# Side-chain changes in a nanobody designed against a Xanthomonas Imm1 protein

The target was an Imm1 family immunity protein from Xanthomonas. Its site consisted mostly of β-strands and offered a mixture of aliphatic, aromatic and polar side chains.

Target sequence: MQGNMIKAIEEVRQGAFAKSFDFDVESLDQCLDAVRRMNGGDRTLISFSVDGLSIMVGGGDGQYVVTMESDELIVNVVNSSASGDEFVEITVGGQACEYPDIYVVGLDQVEAALRHRIFNEEGQDVEYEVIPK

Starting nanobody (VHH) sequence: QVKLEESGGGLVQAGRSLRLSCAASEHLSSFVAMGWFRQAPGKERESVAVIMLAQDSRSYADSVKGRFTISRDNAKKTLYLQMNSLKPEDTAVYYCAAKDSLFGPYDSWGQGTQVTVSS

This is the structural model for those sequences.
Amino acid sequence: MQGNMIKAIEEVRQGAFAKSFDFDVESLDQCLDAVRRMNGGDRTLISFSVDGLSIMVGGGDGQYVVTMESDELIVNVVNSSASGDEFVEITVGGQACEYPDIYVVGLDQVEAALRHRIFNEEGQDVEYEVIPK
Amino acid sequence: QVKLEESGGGLVQAGRSLRLSCAASEHLSSFVAMGWFRQAPGKERESVAVIMLAQDSRSYADSVKGRFTISRDNAKKTLYLQMNSLKPEDTAVYYCAAKDSLFGPYDSWGQGTQVTVSS
Repeated sequence: MQGNMIKAIEEVRQGAFAKSFDFDVESLDQCLDAVRRMNGGDRTLISFSVDGLSIMVGGGDGQYVVTMESDELIVNVVNSSASGDEFVEITVGGQACEYPDIYVVGLDQVEAALRHRIFNEEGQDVEYEVIPK
Repeated sequence: QVKLEESGGGLVQAGRSLRLSCAASEHLSSFVAMGWFRQAPGKERESVAVIMLAQDSRSYADSVKGRFTISRDNAKKTLYLQMNSLKPEDTAVYYCAAKDSLFGPYDSWGQGTQVTVSS
């Protein structure tokens, strides 16, 4: 946290139109406050950016997808409890997307990932899929 | 420079099917997303179908859901659009596009292939 400016961008939709709200966050709690506003409906996309890392959180209402990007890597948070055989519909940025169930995570996994990747703190174990660019 | 080449367009009767292909000059895994876009005369270019390559997630414009399917073959470096139950409203130039950044714009584009659907 200290010395790092975390830029958050929250999307709110009204019908076919979207508005983006830029704001700074300073703590994990502020990141989670933004994530908790996600509802799977008109609030389905938030991004966090810090030190060359971009994080997309999609969905809401208990079902999330989390993808991170740096210059060299794409990193997905994975749900190790998922079967790997199902698809789940998650609305992201107002678009209904079919995701393999291994990428659909709960709020606790979102928190653990943000804690680990933005704040460099240990917490709950988080499983990742790392894909070189 | 990344090169994308579309093929498979043409003239087709309404209700029939067509499959578009997009050959990429490099591995599809080097992109974050790829998609199909279309532009009809006098209209703005619109998103038709998008795949997020790392997650294999897919989304479609409402006007094509249930009729069109995006897919890919990593070994052939090729993206596909299967277009079923075609309507005259689907008439457009179809473009393949890719991006290598999660929040960046689509910055690699093919030259387009014409699809014309007649009654």

All structures were predicted, and each effect reflects a computed assessment of the interface rather than a measurement. Residues are numbered sequentially along each chain, not by an antibody scheme. Each mutant was made from the best design so far, called the template, and compared with it.

In the starting model, the nanobody's CDR2 loop ran along target C97 to Y99, with binder Q55 reaching target T67, N76 and Y103. In CDR3, binder L102 and F103 lay around target M56.

## 1. A54S

Predicted binding was much weaker with A54S in CDR2. The alanine had only grazed a patch that included target I74, N76 and I131. Serine adds a hydroxyl that needs a hydrogen-bond partner, but the mutant could not be placed reliably, so the cause of the loss remained unclear.

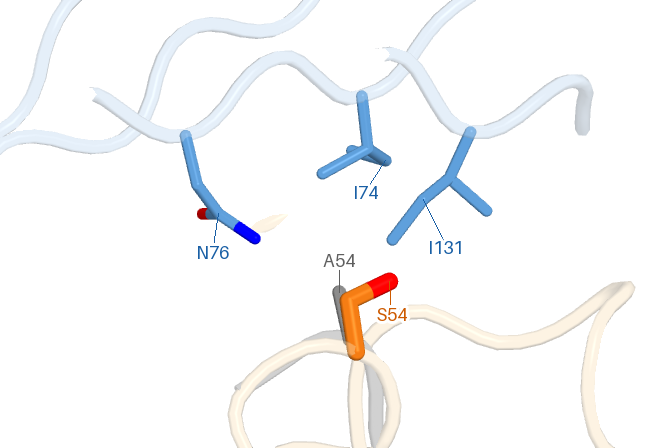
A54S overlaid on the earlier pose, with the old side chain in gray, the new one in orange and target I74, N76 and I131 in blue. Dashes in these pictures mark polar contacts in a single prediction; the text goes by what most predictions agree on, which may be fewer bonds.

## 2. S57F/F103Y

S57F/F103Y was strongly disfavored by the calculation. Binder S57 in CDR2 had rested against target Y99, and binder F103 in CDR3 against target S47, S54, I55 and M56. No dependable binding mode emerged. Either the large ring at 57 or the added hydroxyl at 103 could have been responsible.

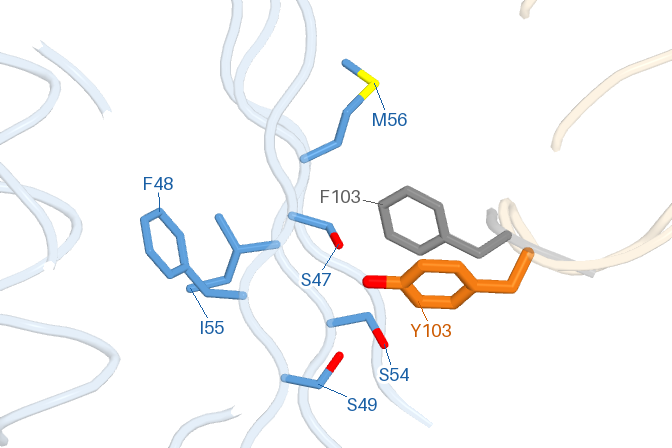
F103Y overlaid on the earlier pose, near target S47, S54, I55 and M56.

## 3. F31L/G104S

Predicted affinity was higher for F31L/G104S, which became the template. Neither position 31 in CDR1 nor position 104 in CDR3 touched the target consistently, before or after, so contacts did not explain the gain. An indirect effect on loop shape was possible, since replacing glycine restricts the backbone, but neither change was tested alone.

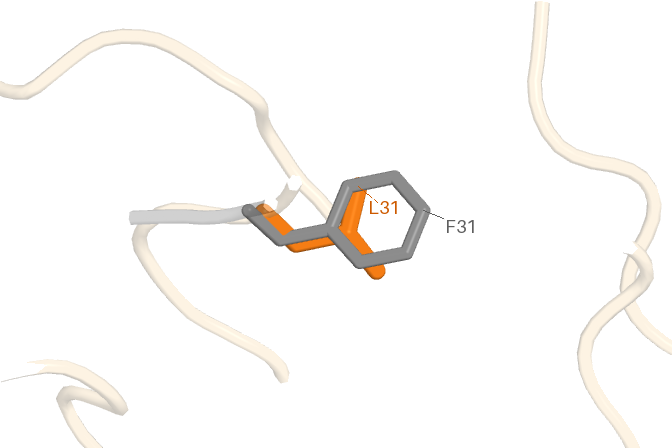
F31L, with no target residue near enough to be drawn.

## 4. S57T/S101G

The pair S57T/S101G was predicted to destabilize the complex severely. In the template, binder S57 lay against target Y99, and binder S101 in CDR3 formed a hydrogen bond with target E69. The mutant's position on the target was uncertain. Threonine's branch may have crowded target Y99, while glycine removed a hydroxyl and may have loosened CDR3.

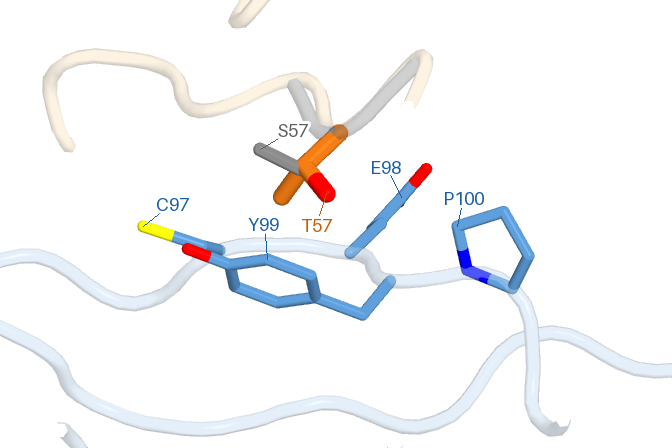
S57T superimposed on the earlier pose, beside target C97, E98, Y99 and P100.

## 5. Q55L/F103W

With Q55L/F103W, predicted affinity was far lower. Binder Q55 had hydrogen-bonded to target T67 and N76 while lying against target Y99 and Y103. A leucine side chain cannot make those bonds, and tryptophan needs more room than binder F103 had occupied near target S47 and M56. Without a trustworthy model of the mutant complex, both explanations stayed tentative.

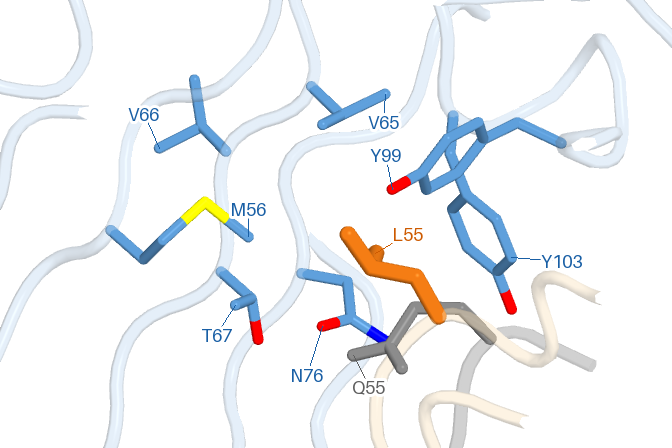
Q55L among target V65, T67, N76, Y99 and Y103.

## 6. S57Y/R58K

The calculation heavily disfavored S57Y/R58K, both in CDR2, and gave no reliable pose. Binder S57 had contacted target Y99, and binder R58 had shared a backbone hydrogen bond with target E98. Lysine keeps the charge and could in principle keep that bond, which cast more suspicion on the tyrosine. Every enlargement of residue 57 so far had fared badly, though always alongside another change.

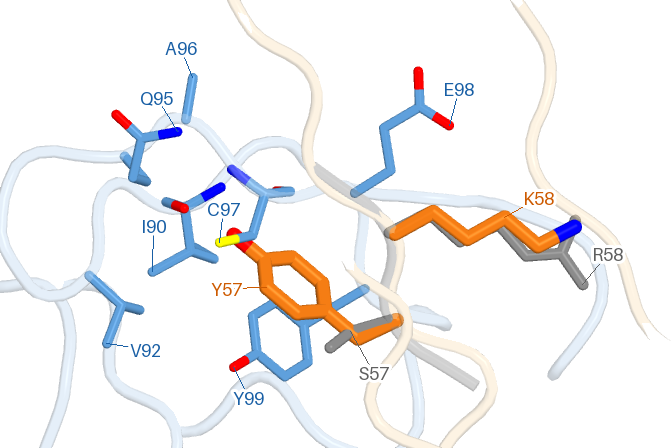
S57Y/R58K overlaid on the earlier pose, along target Q95, A96, C97, E98 and Y99.

## 7. D56R

D56R in CDR2 made predicted binding weaker. The aspartate had been at the margin of target F87, E98 and P100. Arginine leaned on target P100 and Y103 and hydrogen-bonded to the latter, but neighboring binder Q55 lost its packing against target N76 and Y103. The new contacts may have come at the expense of more useful ones.

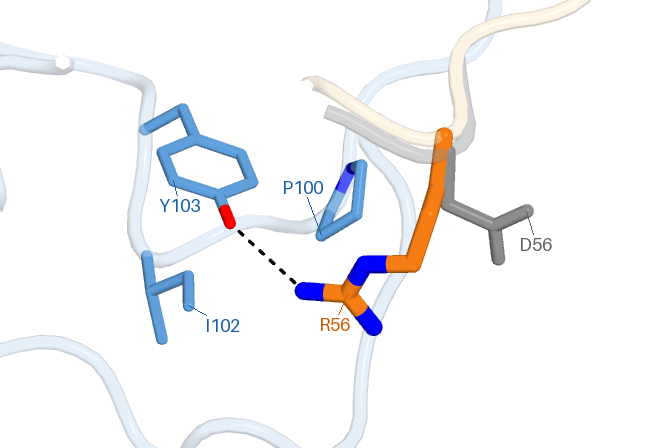
D56R with target P100, I102 and Y103.

## 8. A54S/S57A

A54S/S57A was predicted to stabilize the complex, and both changes were carried forward. Binder residue 54 traded packing against target I74 for a hydrogen bond to target N76, which binder Q55 ceased to make. Binder A57 kept the contact with target Y99, where a small nonpolar group plausibly suited the aromatic ring.

A54S alone had been strongly disfavored in the starting design. Its effect may therefore have depended on S57A or on the inherited F31L/G104S, or a benefit from S57A may have outweighed its cost.

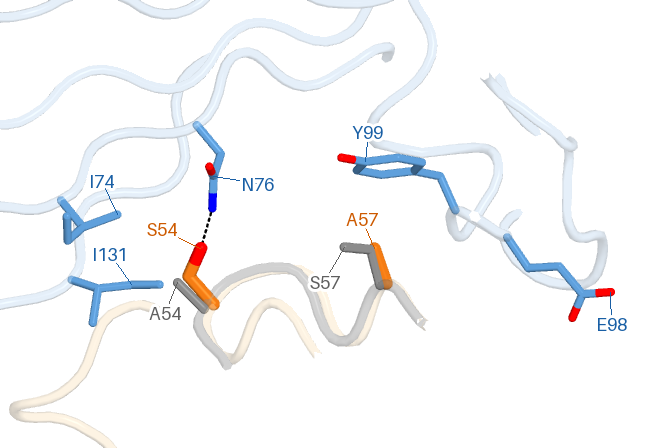
A54S/S57A with target I74, N76, E98, Y99 and I131.

## 9. Q55T/A57M

Predicted binding was far weaker for Q55T/A57M. Binder Q55 had hydrogen-bonded to target T67 and nestled against target N76, Y99 and Y103, with binder A57 also on Y99. The mutant found no convincing placement. Threonine may have been too short to span the site, and methionine too large for position 57.

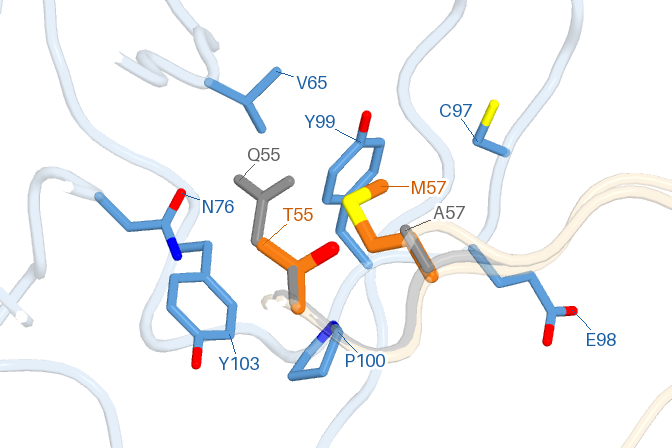
Q55T/A57M superimposed on the earlier pose, near target V65, N76, Y99 and Y103.

## 10. D100G/F103Y

The CDR3 changes D100G/F103Y lowered predicted affinity. Binder residue 100 lost its backbone hydrogen bond to target K133 and only brushed target E69. The binder's new tyrosine stayed on target S47 but left S54, I55 and M56 for I9 and L45, hydrogen-bonding to the I9 backbone. Binder S59 gained hydrogen bonds to target Q95 and the A96 backbone, while binder S101 lost its bond to target E69. The new polar contacts apparently did not repay the losses.

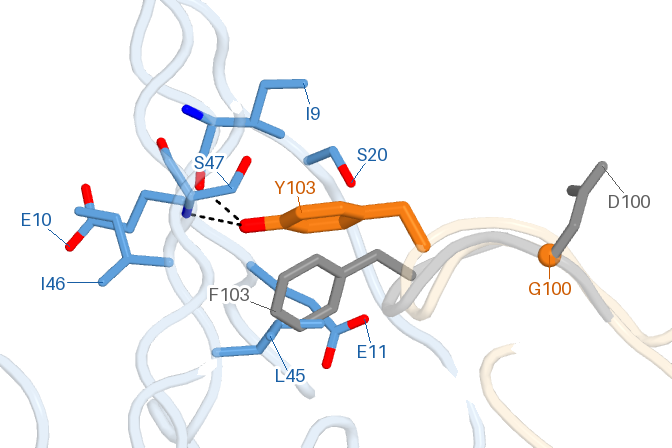
D100G/F103Y with the old binder overlaid on the new pose, near target I9, E11, L45 and S47.

## 11. M52V/D56H

M52V/D56H in CDR2 was disfavored by the calculation. Binder M52 had made no consistent contact, and valine only skimmed target C97 and Y99. Histidine, like the aspartate, remained peripheral to target E98 and P100.

The nanobody shifted, however. Its S54 and S101 lost hydrogen bonds to target N76 and E69, its S59 gained bonds to target Q95 and A96, and its L102 exchanged target T67 for L45. The penalty may have arisen from this rearrangement.

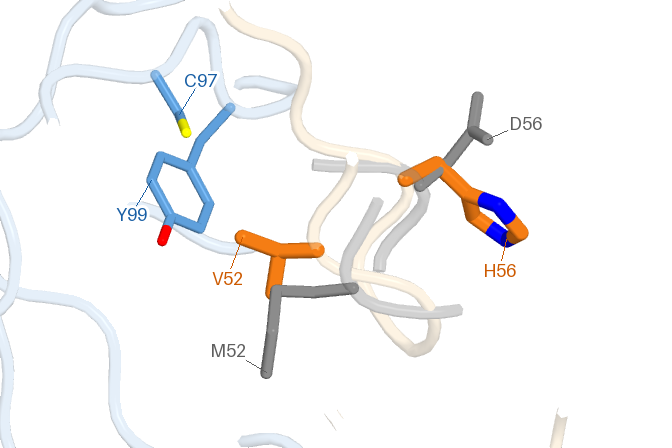
M52V/D56H with target C97 and Y99.

## 12. R58W

Predicted binding was stronger with R58W, and this mutant became the template. Tryptophan retained the backbone hydrogen bond to target E98 and added packing against target F87 and E98. Its broad ring probably helped by covering surface that arginine had left unused.

The pose also moved, bringing binder S29, V50 and M52 against target K133, Q95 and C97, respectively. In exchange, target N76 lost a hydrogen bond from binder S54 and packing from binder Q55, and target E69 lost its bond to binder S101.

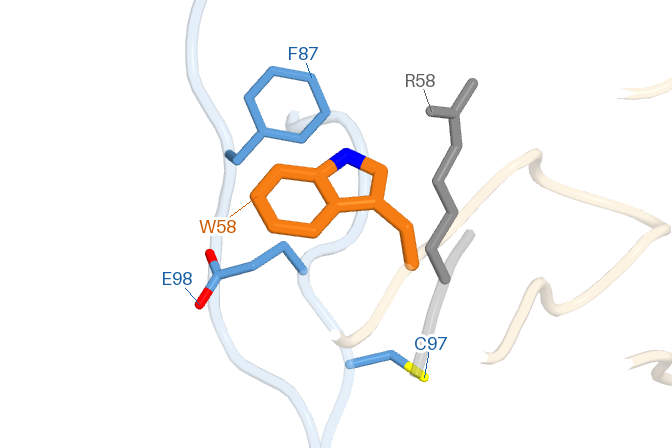
R58W with target F87, C97 and E98.

## 13. L102I

L102I in CDR3 was predicted to destabilize the complex. Leucine had lain against target L45 and M56, whereas isoleucine contacted target M56, T67, E69 and I74 and made a backbone hydrogen bond to E69. Binder Q55, S59 and S101 also gained contacts, but binder S29, V50 and M52 lost those acquired with R58W. Branching nearer the backbone may have disturbed that arrangement, despite the wider reach of residue 102.

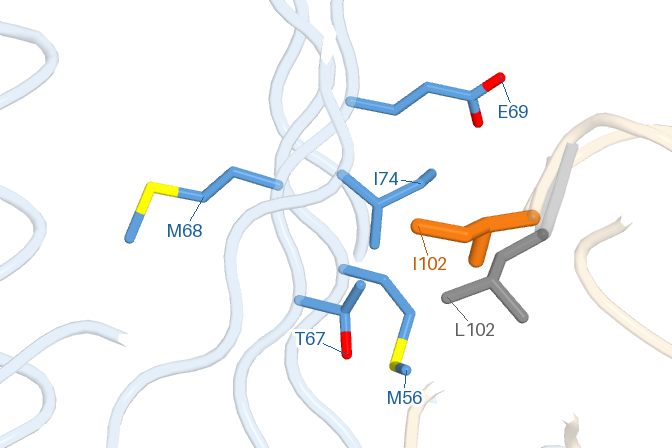
L102I with the old binder overlaid on the new pose, near target M56, T67, E69 and I74.

## 14. Q55W

Q55W left predicted affinity essentially unchanged, and the template was retained. Tryptophan gave up the glutamine's hydrogen bonds to target T67 and N76, stayed against target Y99 and Y103, and added packing with target V65 and T67. Broader nonpolar contact seemed to compensate, suggesting that those bonds were replaceable.

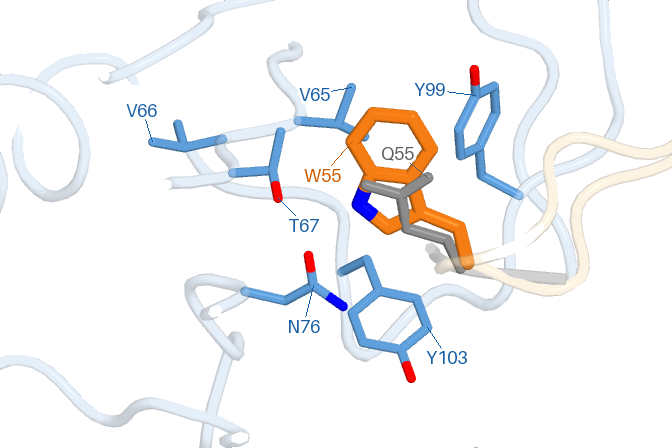
Q55W among target V65, T67, N76, Y99 and Y103.

## 15. L102V

Predicted affinity was lower with L102V. Valine still touched target L45 and M56, but binder S29 lost contact with target K133, and binder F103 with target E11. Together with L102I, this suggested that the position suited leucine's shape better than a β-branched side chain, and that hydrophobicity alone was insufficient.

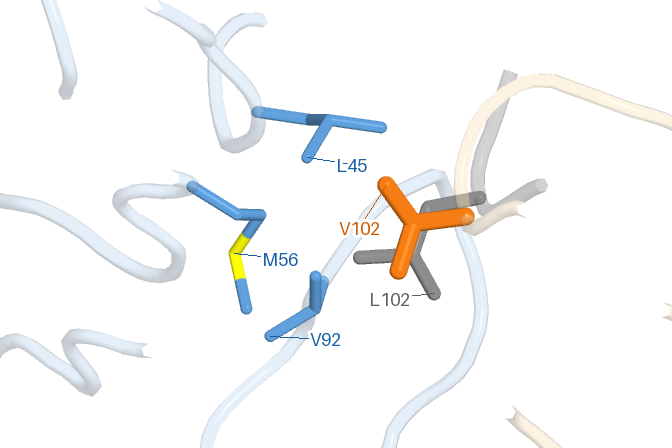
L102V with target L45, M56 and V92.

## 16. S29F/Q55N

S29F/Q55N was predicted to destabilize the complex greatly. In CDR1, binder residue 29 moved from target K133 to I74 and I131. Asparagine, one methylene shorter than glutamine, remained against target Y99 and Y103 but made neither hydrogen bond to target T67 and N76. Binder F103 also lost target E11. Losing the bonds without tryptophan's extra packing may have been costly, although S29F could also have contributed.

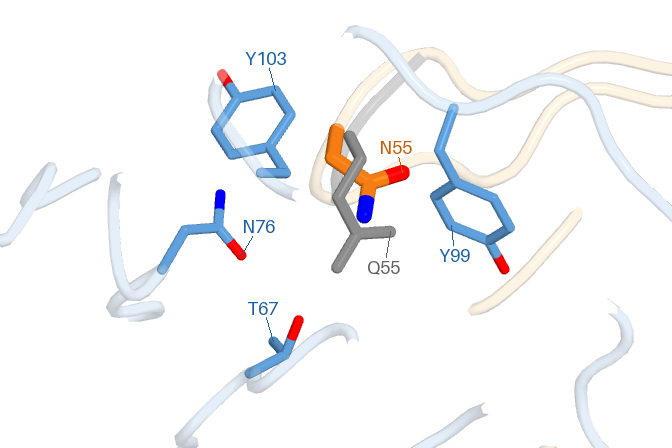
Q55N with target T67, N76, Y99 and Y103.

## 17. V50Q/Q55L

For V50Q/Q55L in CDR2, predicted binding was much weaker. Binder V50 had sat against target Q95, which the new glutamine scarcely reached. Binder L55 contacted target V65, N76, Y99 and Y103 but lacked the former hydrogen bonds. Binder S29 and M52 lost their packing, binder S59 switched its hydrogen bond from target A96 to Q95, and binder L102 picked up target T67 and E69. The roles of the two changes could not be separated.

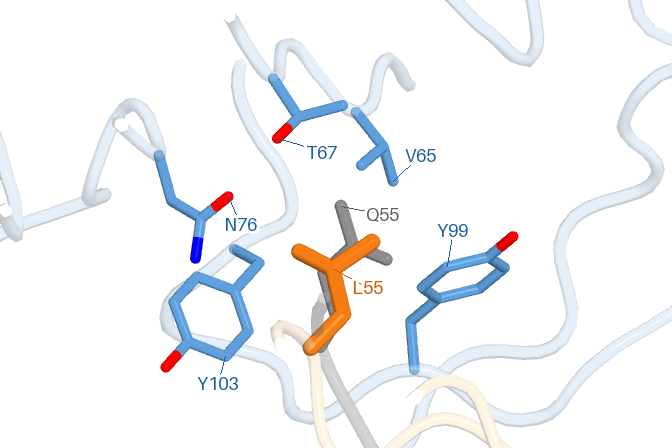
Q55L with target V65, T67, N76, Y99 and Y103.

## 18. V50S

The single change V50S was strongly disfavored by the calculation. Serine kept only a marginal contact with target Q95. Binder S59 engaged that residue instead, and binder Q55 gained packing against target N76, but binder S29, M52 and L102 parted from target K133, C97 and L45, respectively. As with V50Q, a polar replacement accompanied losses across the interface, suggesting that valine's nonpolar bulk helped hold the pose.

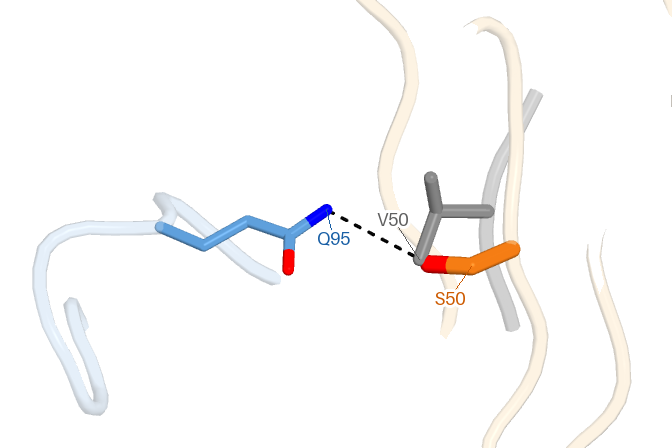
V50S beside target Q95.

## Final design and the preferences of the site

The best design was mutant 12, which carried F31L/A54S/S57A/R58W/G104S. Its predicted binding was much stronger than that of the starting nanobody, and its interface was modelled with confidence.

Final sequence: QVKLEESGGGLVQAGRSLRLSCAASEHLSSLVAMGWFRQAPGKERESVAVIMLSQDAWSYADSVKGRFTISRDNAKKTLYLQMNSLKPEDTAVYYCAAKDSLFSPYDSWGQGTQVTVSS

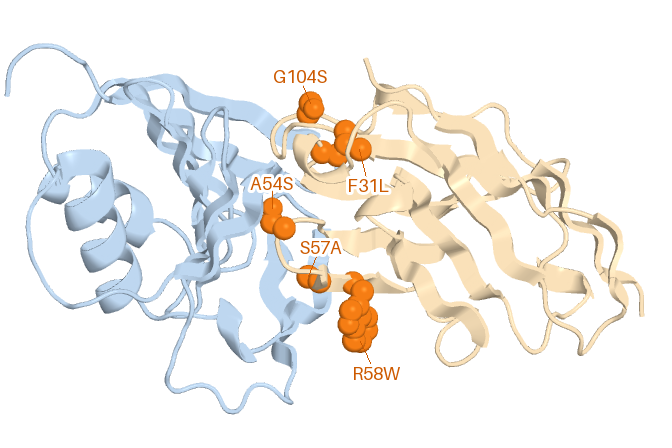
The whole final complex, with the target in pale blue, the binder in pale orange and the side chains that differ from the start as orange spheres.

The predictions favored a CDR2 laid along the target strand from Q95 to Y99. Binder V50 and M52 supplied nonpolar packing against target Q95 and C97, a small A57 met target Y99, and binder S59 hydrogen-bonded to the target A96 backbone. A large aromatic residue, binder W58, covered target F87 while keeping the backbone bond to target E98. Binder position 55 suited either glutamine, bonded to target T67 and N76, or tryptophan with broader packing. In CDR3, the calculation favored leucine at 102 against target L45 and M56, beside phenylalanine at 103 on target I9, E11 and L45 to S47. Binder L31/S104 and S54/A57 were supported only as pairs.

The clearest changes to avoid, according to the predictions, were serine at binder position 50, arginine at 56 and β-branched residues at 102. Side chains larger than serine at 57, leucine, threonine or asparagine at 55, and tyrosine or tryptophan at 103 were also disfavored, although each was tested only alongside another change.